The binder studied here covers a surface of strands and neighbouring loops on the medium/long-chain acyl-CoA thioesterase YigI from a Desulfobacterales bacterium, where charged side chains lie among small and nonpolar ones. It is a nanobody of 122 residues, with three variable loops (CDR1, CDR2 and CDR3) on a supporting framework. All structures and binding effects described here are computed predictions, not laboratory measurements.

Target sequence: MGNYMALALSFSLPHGSIRMEITQKIMDMLNDNPLYKTLGIKIMEAGQGKACSRLKPDEKLCWPFPGQPHGGVLFTQMDATMAWAVFSELDEKYNCATIHLGIDYTAPAKGNSFTCSARVTHRTGRLSFVRAEIHGMNRQLLAMGQATFRVISADLKMTGMSMKGR

Starting nanobody: EVQLQASGGGFVQPGGSLRLSCAASGSTSNILAIGWFRQAPGKEREFVSAIDIGWDDTSYYADSVKGRFTISRDNSKNTVYLQMNSLRAEDTATYYCAPIGPFPSDREYDYWGQGTQVTVSS

Predicted structure:
């Protein structure tokens, strides 16, 4: 558990250049996540309080009607991406948990690929505040959100909101 | 920083074909995809096609061009191609290639370069 978080955070250390091959190998291991694979979510990068994901939703699992995924699938993409933005600033002894996430859906989510970008905007005490957006392939804004995360001891992350479970 | 240059436009009759090229220079390490967009006079710029960079080679198409256009990538030449078949008058536009980045709100990927004109006319 702590080793995965420490490895992710180590790959986000300063740089001028992130070691993309090493980061990609760690991202591939963390993306081997049943929830992400079921919904078609992949974390593409995480570091320095920022993260990006892609969503290629399975039409049979994610679309209540033809043409667009359920809003909850986009919510899940956003929550996961925000968590990775927070984790990218933590050393190995910490984890995080979502306290609140609000999402505004700004346009119909047409298409079959969606990009979520998240960044930590503020930290105070054990709270991290995060903003995120979801865009379609045409660069149209489809959703925006903000969240509050609590930084916790890695020993306390045992419910399904941990980085391993996200 | 990546720089993209579109070329290959021209005049063509309806039903004809044309291949556009998007030559990339500089680093592509910070982009997710390369996309083709088009803008006809008096209309908003619209998405045409895109191809993933780095994750896989998945291709994406607007409904209006599916089955007629094919996007491809030649990594040895750092070039993305858009093969346009069965062209119609409504395909007339200036075509642009542009990066699709991970953080659109930063606007660091919000530049279009010069486009290439495609005119479909009988």
């Amino acid at each position: 558990m702590g080793n995965y978080m420490a490895l992710a955070l180590s790959f986000s250390l300063p740089h001028g250049s992130i070691r993309m091959e090493i980061t990609q190998k760690i991202m591939d291991m963390l993306n081997d996540n049943p929830l992400y694979k079921t919904l078609g979510i992949k974390i593409m990068e995480a570091g320095q309080g920022k993260a990006c994901s892609r969503l290629k939703p399975d039409e049979k699992l994610c679309w209540p009607f033809p043409g667009q995924p359920h809003g909850g699938v986009l919510f899940t993409q956003m929550d996961a991406t925000m968590a990775w933005a927070v984790f990218s600033e933590l050393d190995e002894k910490y984890n995080c948990a979502t306290i609140h996430l609000g999402i505004d859906y700004t346009a119909p989510a047409k298409g079959n690929s969606f990009t979520c970008s998240a960044r930590v905007t503020h930290r105070t005490g054990r709270l991290s505040f995060v903003r995120a957006e979801i865009h379609g392939m045409n660069r149209q804004l489809l959703a925006m959100g903000q969240a509050t995360f609590r930084v916790i001891s890695a020993d306390l992350k045992m419910t399904g909101m941990s980085m391993k479970g996200r | 920083e990546v720089q993209l240059q579109a070329s290959g436009g021209g005049f063509v009759q309806p039903g004809g074909s044309l291949r556009l090229s998007c030559a990339a220079s500089g680093s592509t390490s910070n982009i997710l995809a390369i996309g083709w967009f088009r803008q006809a006079p008096g209309k908003e710029r619209e998405f045409v096609s895109a191809i993933d960079i780095g994750w896989d080679d998945t291709s994406y198409y607007a409904d209006s061009v599916k089955g007629r256009f094919t996007i491809s990538r030649d990594n040895s030449k750092n070039t993305v191609y858009l093969q346009m078949n069965s062209l119609r008058a409504e395909d007339t536009a200036t075509y642009y290639c542009a990066p699709i980045g991970p953080f659109p709100s930063d606007r660091e990927y919000d530049y279009w370069g010069q486009g290439t004109q495609v005119t479909v006319s009988s």

Residues are numbered sequentially along each chain, not by an antibody scheme. Mutations are always in the binder, and each candidate is built from and compared with the working design, the best one so far.

## Positions 98 and 102

What happens with A to L at position 98 and P to K at position 102? In CDR3, A98 grazes target R139, while P102 rests on target E45 and C52.

The candidate is predicted to bind more tightly and becomes the working design. L98 packs against target R139, and K102 keeps the proline's contacts while adding a salt bridge to target E45. The charge pair is a plausible source of the gain, though the leucine may also contribute.

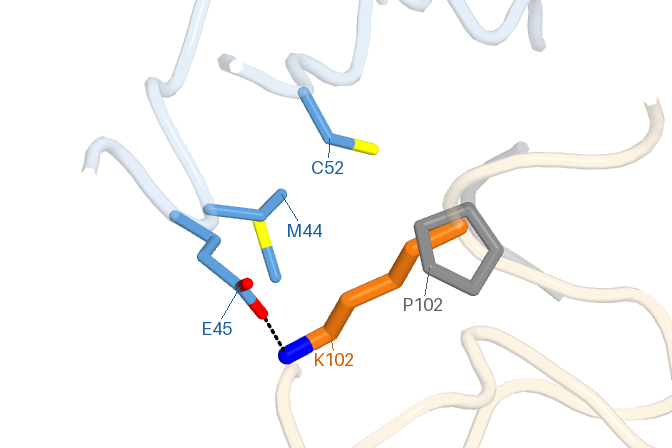
P to K at position 102, with the old side chain gray, the new one orange, and target M44, E45 and C52 blue. In every panel, a dashed line is a polar contact in that particular model; the description keeps to bonds found in a majority of the models.

## Positions 33 and 102

How does the binder fare with A to Y at position 33 and K to M at position 102? A33, in CDR1, brushes target M137, and K102 pairs with target E45.

Predicted affinity decreases sharply, and neither mutation is kept. No reliable binding pose emerges, so the new contacts are unknown. Methionine cannot form the salt bridge and tyrosine may be too bulky, but both explanations are conjecture.

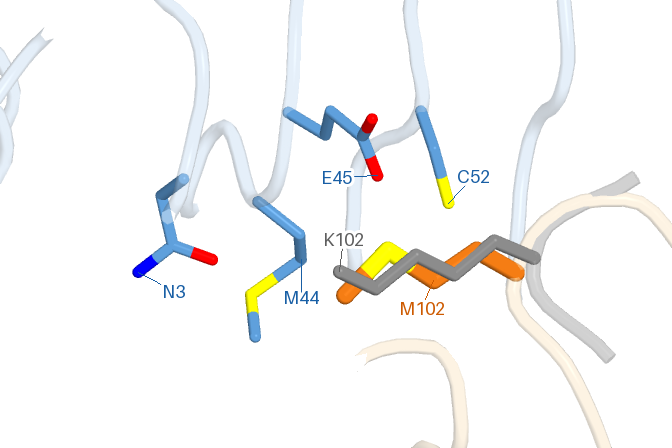
K to M at position 102, with target M44, E45 and C52.

## Positions 55 and 102

What about W to D at position 55 with K to H at position 102? W55, in CDR2, lies across target K42, M44, R54 and K56, while K102 has its salt bridge to target E45.

This pair is predicted to weaken binding greatly and is dropped. D55 forms salt bridges with target K42 and K56, and H102 hydrogen-bonds to target E45. These bonds apparently cannot replace broad aromatic packing and the lysine's charge pair together.

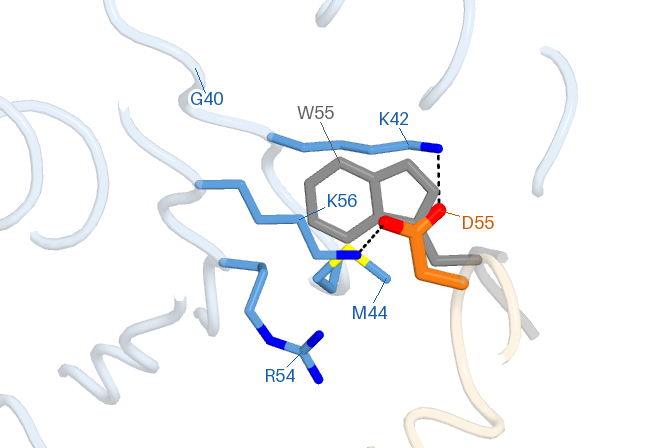
W to D at position 55, with target K42, M44, R54 and K56.

## Position 32

What does L to N at position 32 do? This CDR1 leucine sits against target M44, C52, R54 and T115.

The mutation is predicted to be tolerated but brings no clear gain, so leucine stays. N32 touches only R54 and T115 on the target. Its amide may suit these polar neighbours well enough to offset the lost nonpolar packing.

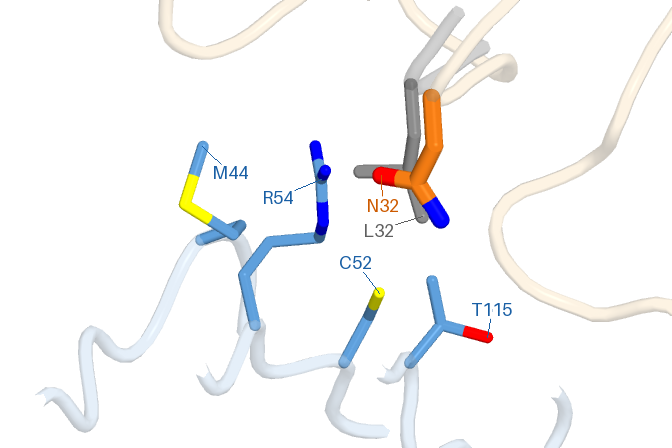
L to N at position 32, with target M44, C52, R54 and T115.

## Positions 56 and 103

What follows from D to H at position 56 and F to Q at position 103? D56 forms a salt bridge with target K56, and F103, in CDR3, covers target K50, A51, C52 and S117.

The combination is predicted to be highly damaging and is discarded. The candidate cannot be placed on the target with confidence. Giving up a negative charge, a large nonpolar ring or both could be responsible.

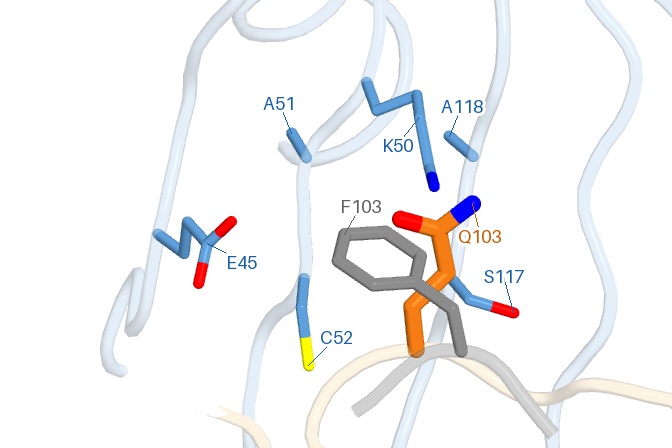
F to Q at position 103, with the variant overlaid on the earlier design's pose beside target K50, A51, C52 and S117.

## Position 98

What is the effect of L to R at position 98, where leucine leans on target R139?

Predicted affinity is essentially unchanged, and L98 remains. R98 finds no stable partner, perhaps because target R139 carries the same charge. The leucine's packing therefore seems to contribute little by itself.

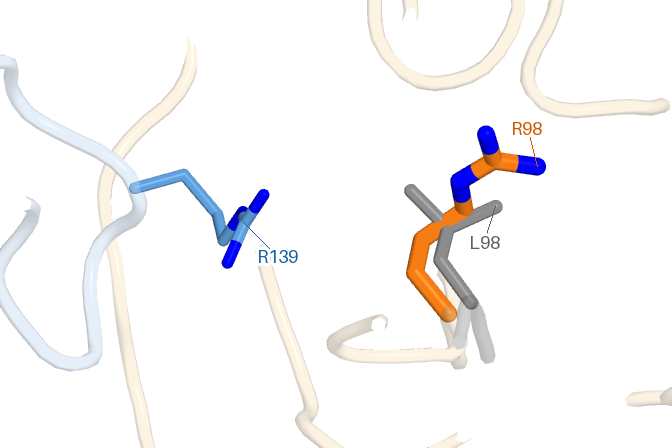
L to R at position 98, with target R139.

## Positions 29 and 104

How do S to Y at position 29 and P to N at position 104 play out? S29, in CDR1, just reaches target E45, and P104, in CDR3, rests against target H135.

The candidate is predicted to bind more weakly and is set aside. Y29 packs against target E45 and N104 hydrogen-bonds to target H135, but binder F103 loses target S117 and binder D106 loses target K50. Proline's rigid ring may help hold CDR3 in shape, although the tyrosine could share the blame.

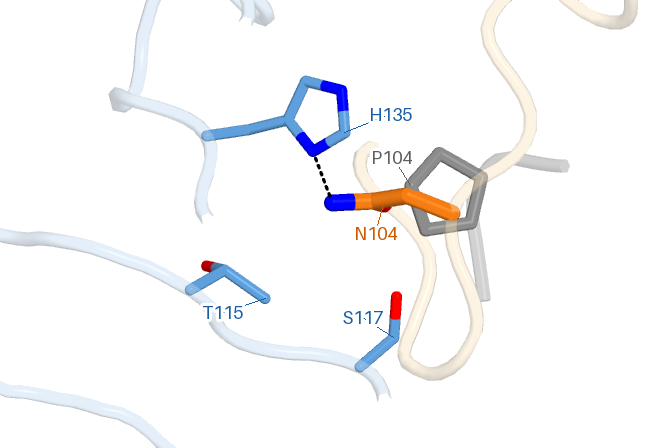
P to N at position 104, with target T115, S117 and H135.

## Positions 58 and 108

What comes of T to S at position 58 and E to D at position 108? T58, in CDR2, hydrogen-bonds to target K56, while E108, in CDR3, has no lasting target contact.

Together they are expected to enhance affinity, and both enter the working design. S58 keeps the hydrogen bond, and D108 still has no steady partner. Elsewhere, binder S105 gains a hydrogen bond to target R119 and binder D110 a salt bridge to target R139, suggesting an indirect benefit through how CDR3 settles.

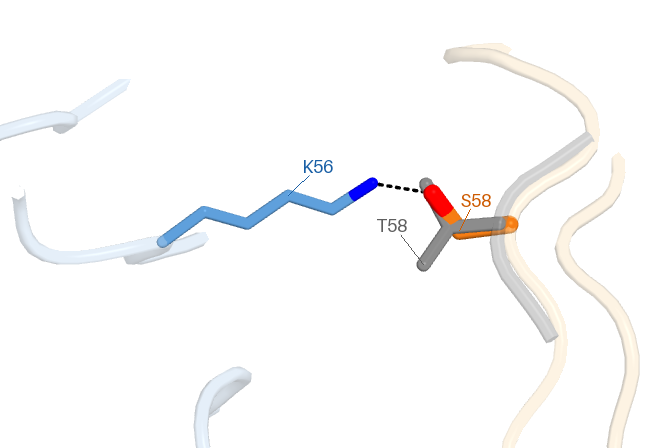
T to S at position 58, with target K56.

## Position 100

What happens with I to W at position 100? This CDR3 isoleucine contacts target M137.

The mutation is expected to reduce affinity, so isoleucine stays. W100 reaches target T115, H135, M137 and R139, but binder L32, S105 and D106 lose contacts with target C52, R119 and K50, respectively. The large ring probably makes room for itself at its neighbours' expense.

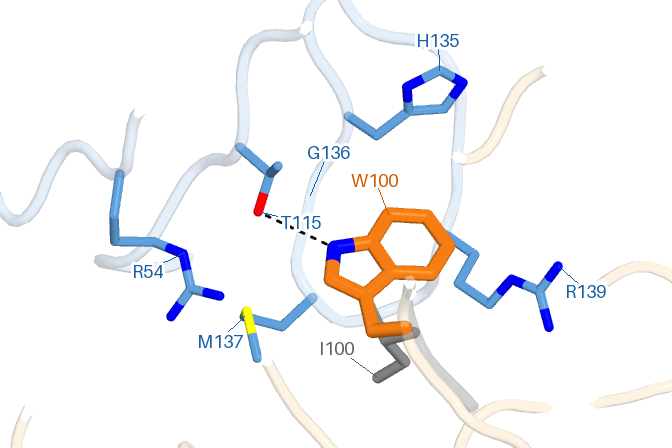
I to W at position 100, with target T115, H135, M137 and R139.

## Position 32 again

How does L to F at position 32 fare? The leucine touches target M44, C52, R54 and T115.

This mutation is predicted to strengthen binding and is carried forward. F32 meets the same four residues, and binder D110 loses its salt bridge to target R139, so the contacts alone do not explain the gain. A flat ring may fit this patch more closely than either leucine or asparagine.

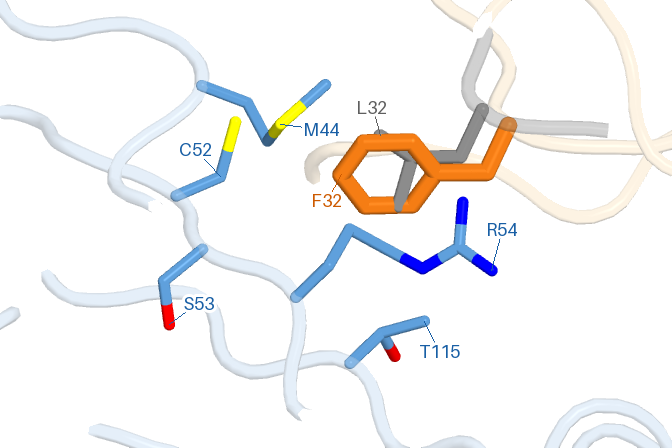
L to F at position 32, with target M44, C52, R54 and T115.

## Position 55

What does W to Y at position 55 do? In the working design, the tryptophan lies against target K42, R54 and K56.

Predicted affinity holds about level, and W55 is retained. Y55 covers the same residues and also target M44. Either aromatic ring seems able to pack along these long, positively charged side chains, which the earlier aspartate meets only through salt bridges.

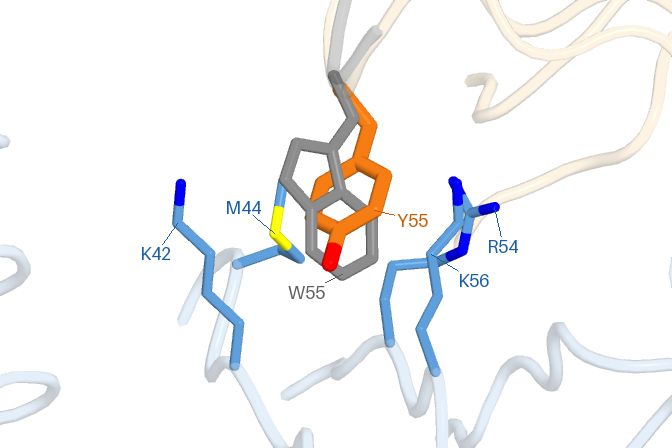
W to Y at position 55, with target K42, M44, R54 and K56.

## Positions 32 and 98

What about F to Y at position 32 with L to M at position 98? F32 sits on target M44, C52, R54 and T115, and L98 on target R139.

Predicted affinity decreases, leaving the working design as it is. Y32 keeps the ring's contacts and adds a hydrogen bond to the backbone of target S53, while M98 only skims target R139. Since position 98 tolerates arginine, the cost of stripping water from the new hydroxyl is a reasonable suspect, but the two effects are not separated.

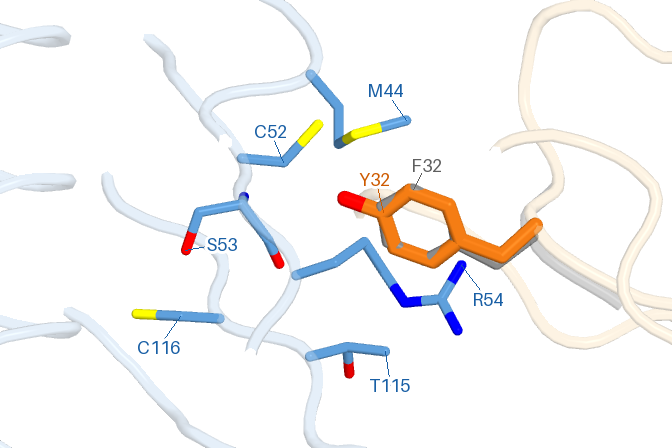
F to Y at position 32, with target M44, C52, S53, R54 and T115.

## Position 103

What is the effect of F to L at position 103? The ring spans target K50, A51, C52 and S117.

The candidate is predicted to bind far more weakly, and F103 stays. L103 retains only a glancing contact with target S117. Leucine is also nonpolar, so this patch of mostly small residues appears to need the ring's reach and flat face.

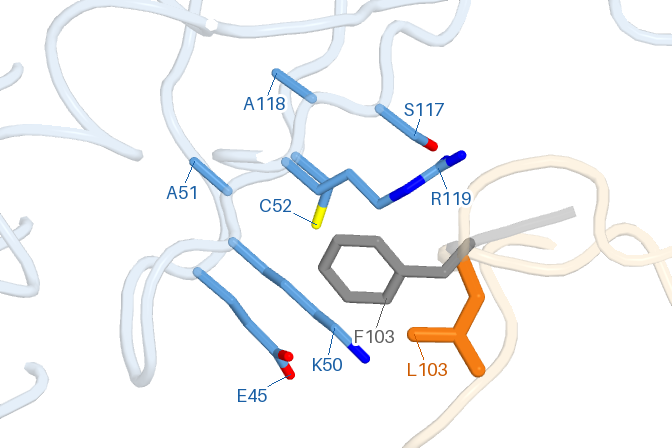
F to L at position 103, with target K50, A51, C52 and S117.

## Position 101

How does the binder respond to G to P at position 101? This CDR3 glycine makes no consistent target contact.

Proline is predicted to be tolerated, with no clear advantage, and is not adopted. It brushes target R139, and neighbouring binder residues gain contacts with target R139 and H135, while binder D106 loses its salt bridges to target K50 and R119. The gains and losses may cancel.

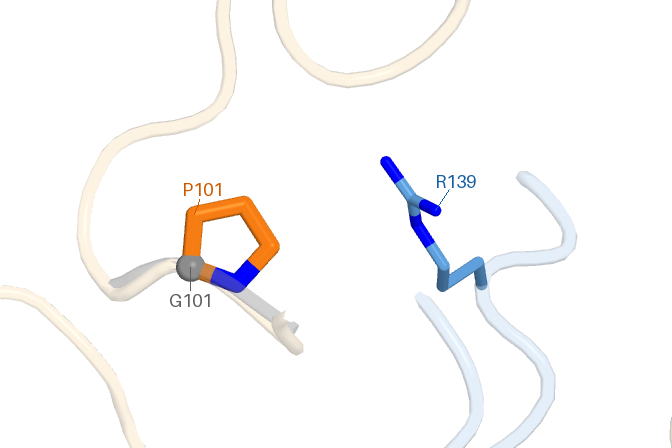
G to P at position 101, with target R139.

## Position 99

What follows from P to A at position 99? The backbone of this CDR3 proline hydrogen-bonds to target R139.

The mutation is predicted to be damaging and is left behind. A99 has no steady contact, and binder D106 loses both salt bridges. Alanine has the same backbone carbonyl available, so proline's role is probably to orient the loop.

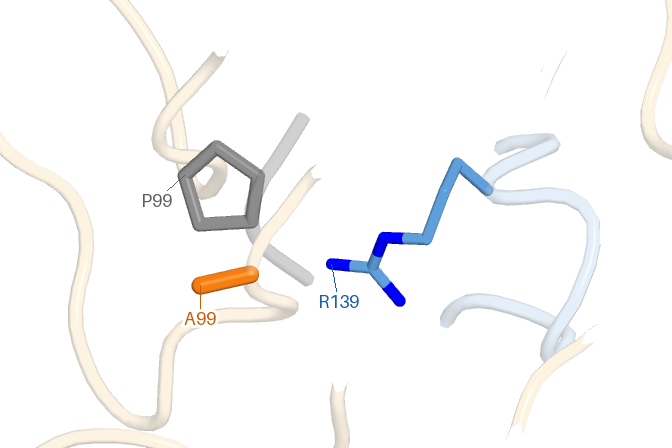
P to A at position 99, with target R139.

## Positions 58 and 102

What comes of S to Y at position 58 and K to R at position 102? S58 hydrogen-bonds to target K56, while K102 pairs with target E45 and rests on target C52.

The pair is predicted to weaken binding and is not kept. R102 preserves both of the lysine's contacts, whereas Y58 loses the hydrogen bond and merely grazes target K56 and N112. This points toward an oversized residue at position 58, without clearing the arginine.

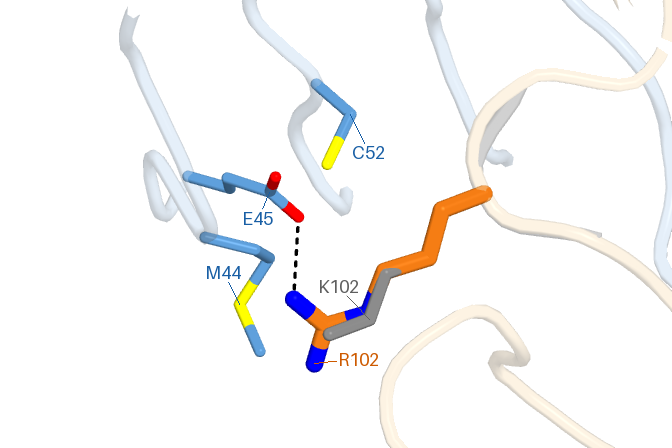
K to R at position 102, with target M44, E45 and C52.

## Positions 32 and 102

How do F to L at position 32 and K to F at position 102 play out? F32 contacts target M44, C52, R54 and T115, and K102 contacts target E45 and C52.

They are expected to reduce affinity greatly, and both are rejected. L32 holds only target M44 and T115, F102 packs without a salt bridge, and binder W55 loses target K42 and R54. Undoing a favourable mutation likely compounds the cost of placing a nonpolar ring against an acid.

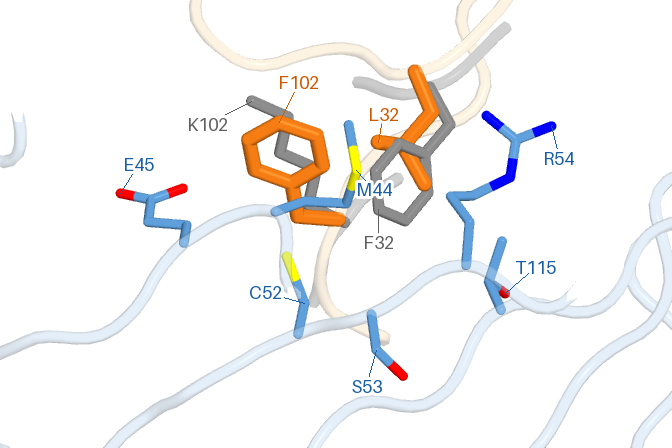
F to L at position 32 and K to F at position 102, with target M44, E45, C52, R54 and T115.

## Positions 102 and 104

What happens with K to D at position 102 and P to L at position 104? K102 forms its salt bridge with target E45, and P104 lies against target H135.

Predicted affinity decreases steeply, so the working design stands. D102 has no stable contact, L104 scarcely reaches target K50 and A118, and binder F103 loses target K50 and A51. Repulsion from target E45 and the loss of proline's rigidity may both displace the loop.

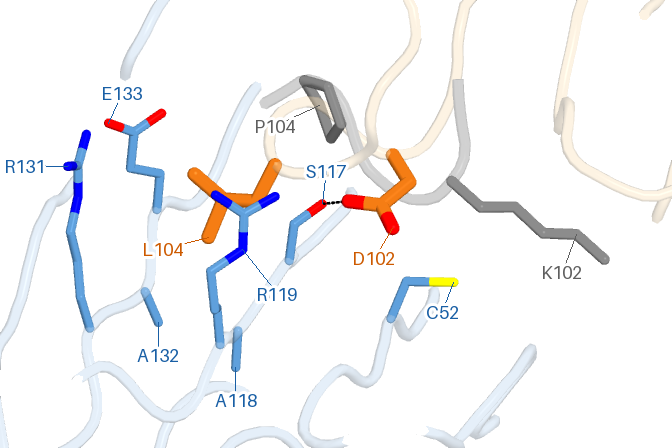
P to L at position 104 and K to D at position 102, with the old binder overlaid on the new pose beside target C52, S117, A118 and R119.

## The resulting design

The best design overall is the candidate that introduces L to F at position 32. It also carries T to S at position 58, A to L at position 98, P to K at position 102 and E to D at position 108. It is predicted to bind far more tightly than the starting nanobody, and its interface is modelled with confidence.

Final sequence: EVQLQASGGGFVQPGGSLRLSCAASGSTSNIFAIGWFRQAPGKEREFVSAIDIGWDDSSYYADSVKGRFTISRDNSKNTVYLQMNSLRAEDTATYYCLPIGKFPSDRDYDYWGQGTQVTVSS

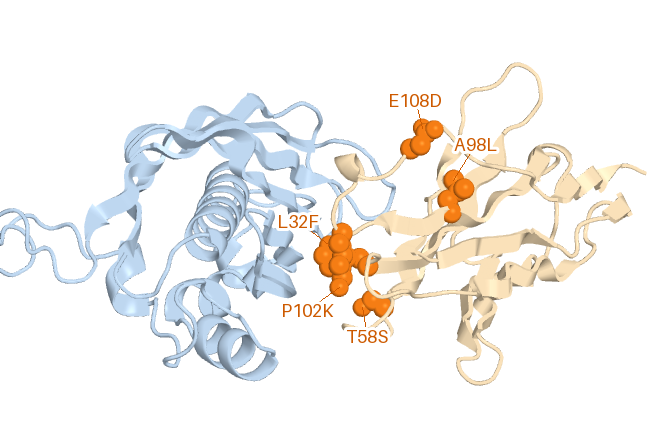
The whole final complex, with the target pale blue, the binder pale orange and the side chains that differ from the start as orange spheres.

## What this target wants

The predictions favor three aromatic side chains on the target's strands: phenylalanine at binder position 32 against M44, C52, R54 and T115; tryptophan or tyrosine at 55 along K42, R54 and K56; and phenylalanine at 103 over K50, A51, C52 and S117. Around them, they favor lysine at 102 facing target E45, and aspartate at 56 and a small hydroxyl residue at 58 facing target K56, though that evidence comes only from paired mutations.

Within CDR3, the predictions favor proline at 99, probably proline at 104, and isoleucine over tryptophan at 100, while positions 98 and 101 are more forgiving. They argue against removing the aromatic rings, placing a neutral or acidic residue at 102, or adding bulk that disturbs neighbouring contacts. An extra hydrogen bond or salt bridge does not by itself ensure higher predicted affinity on this surface.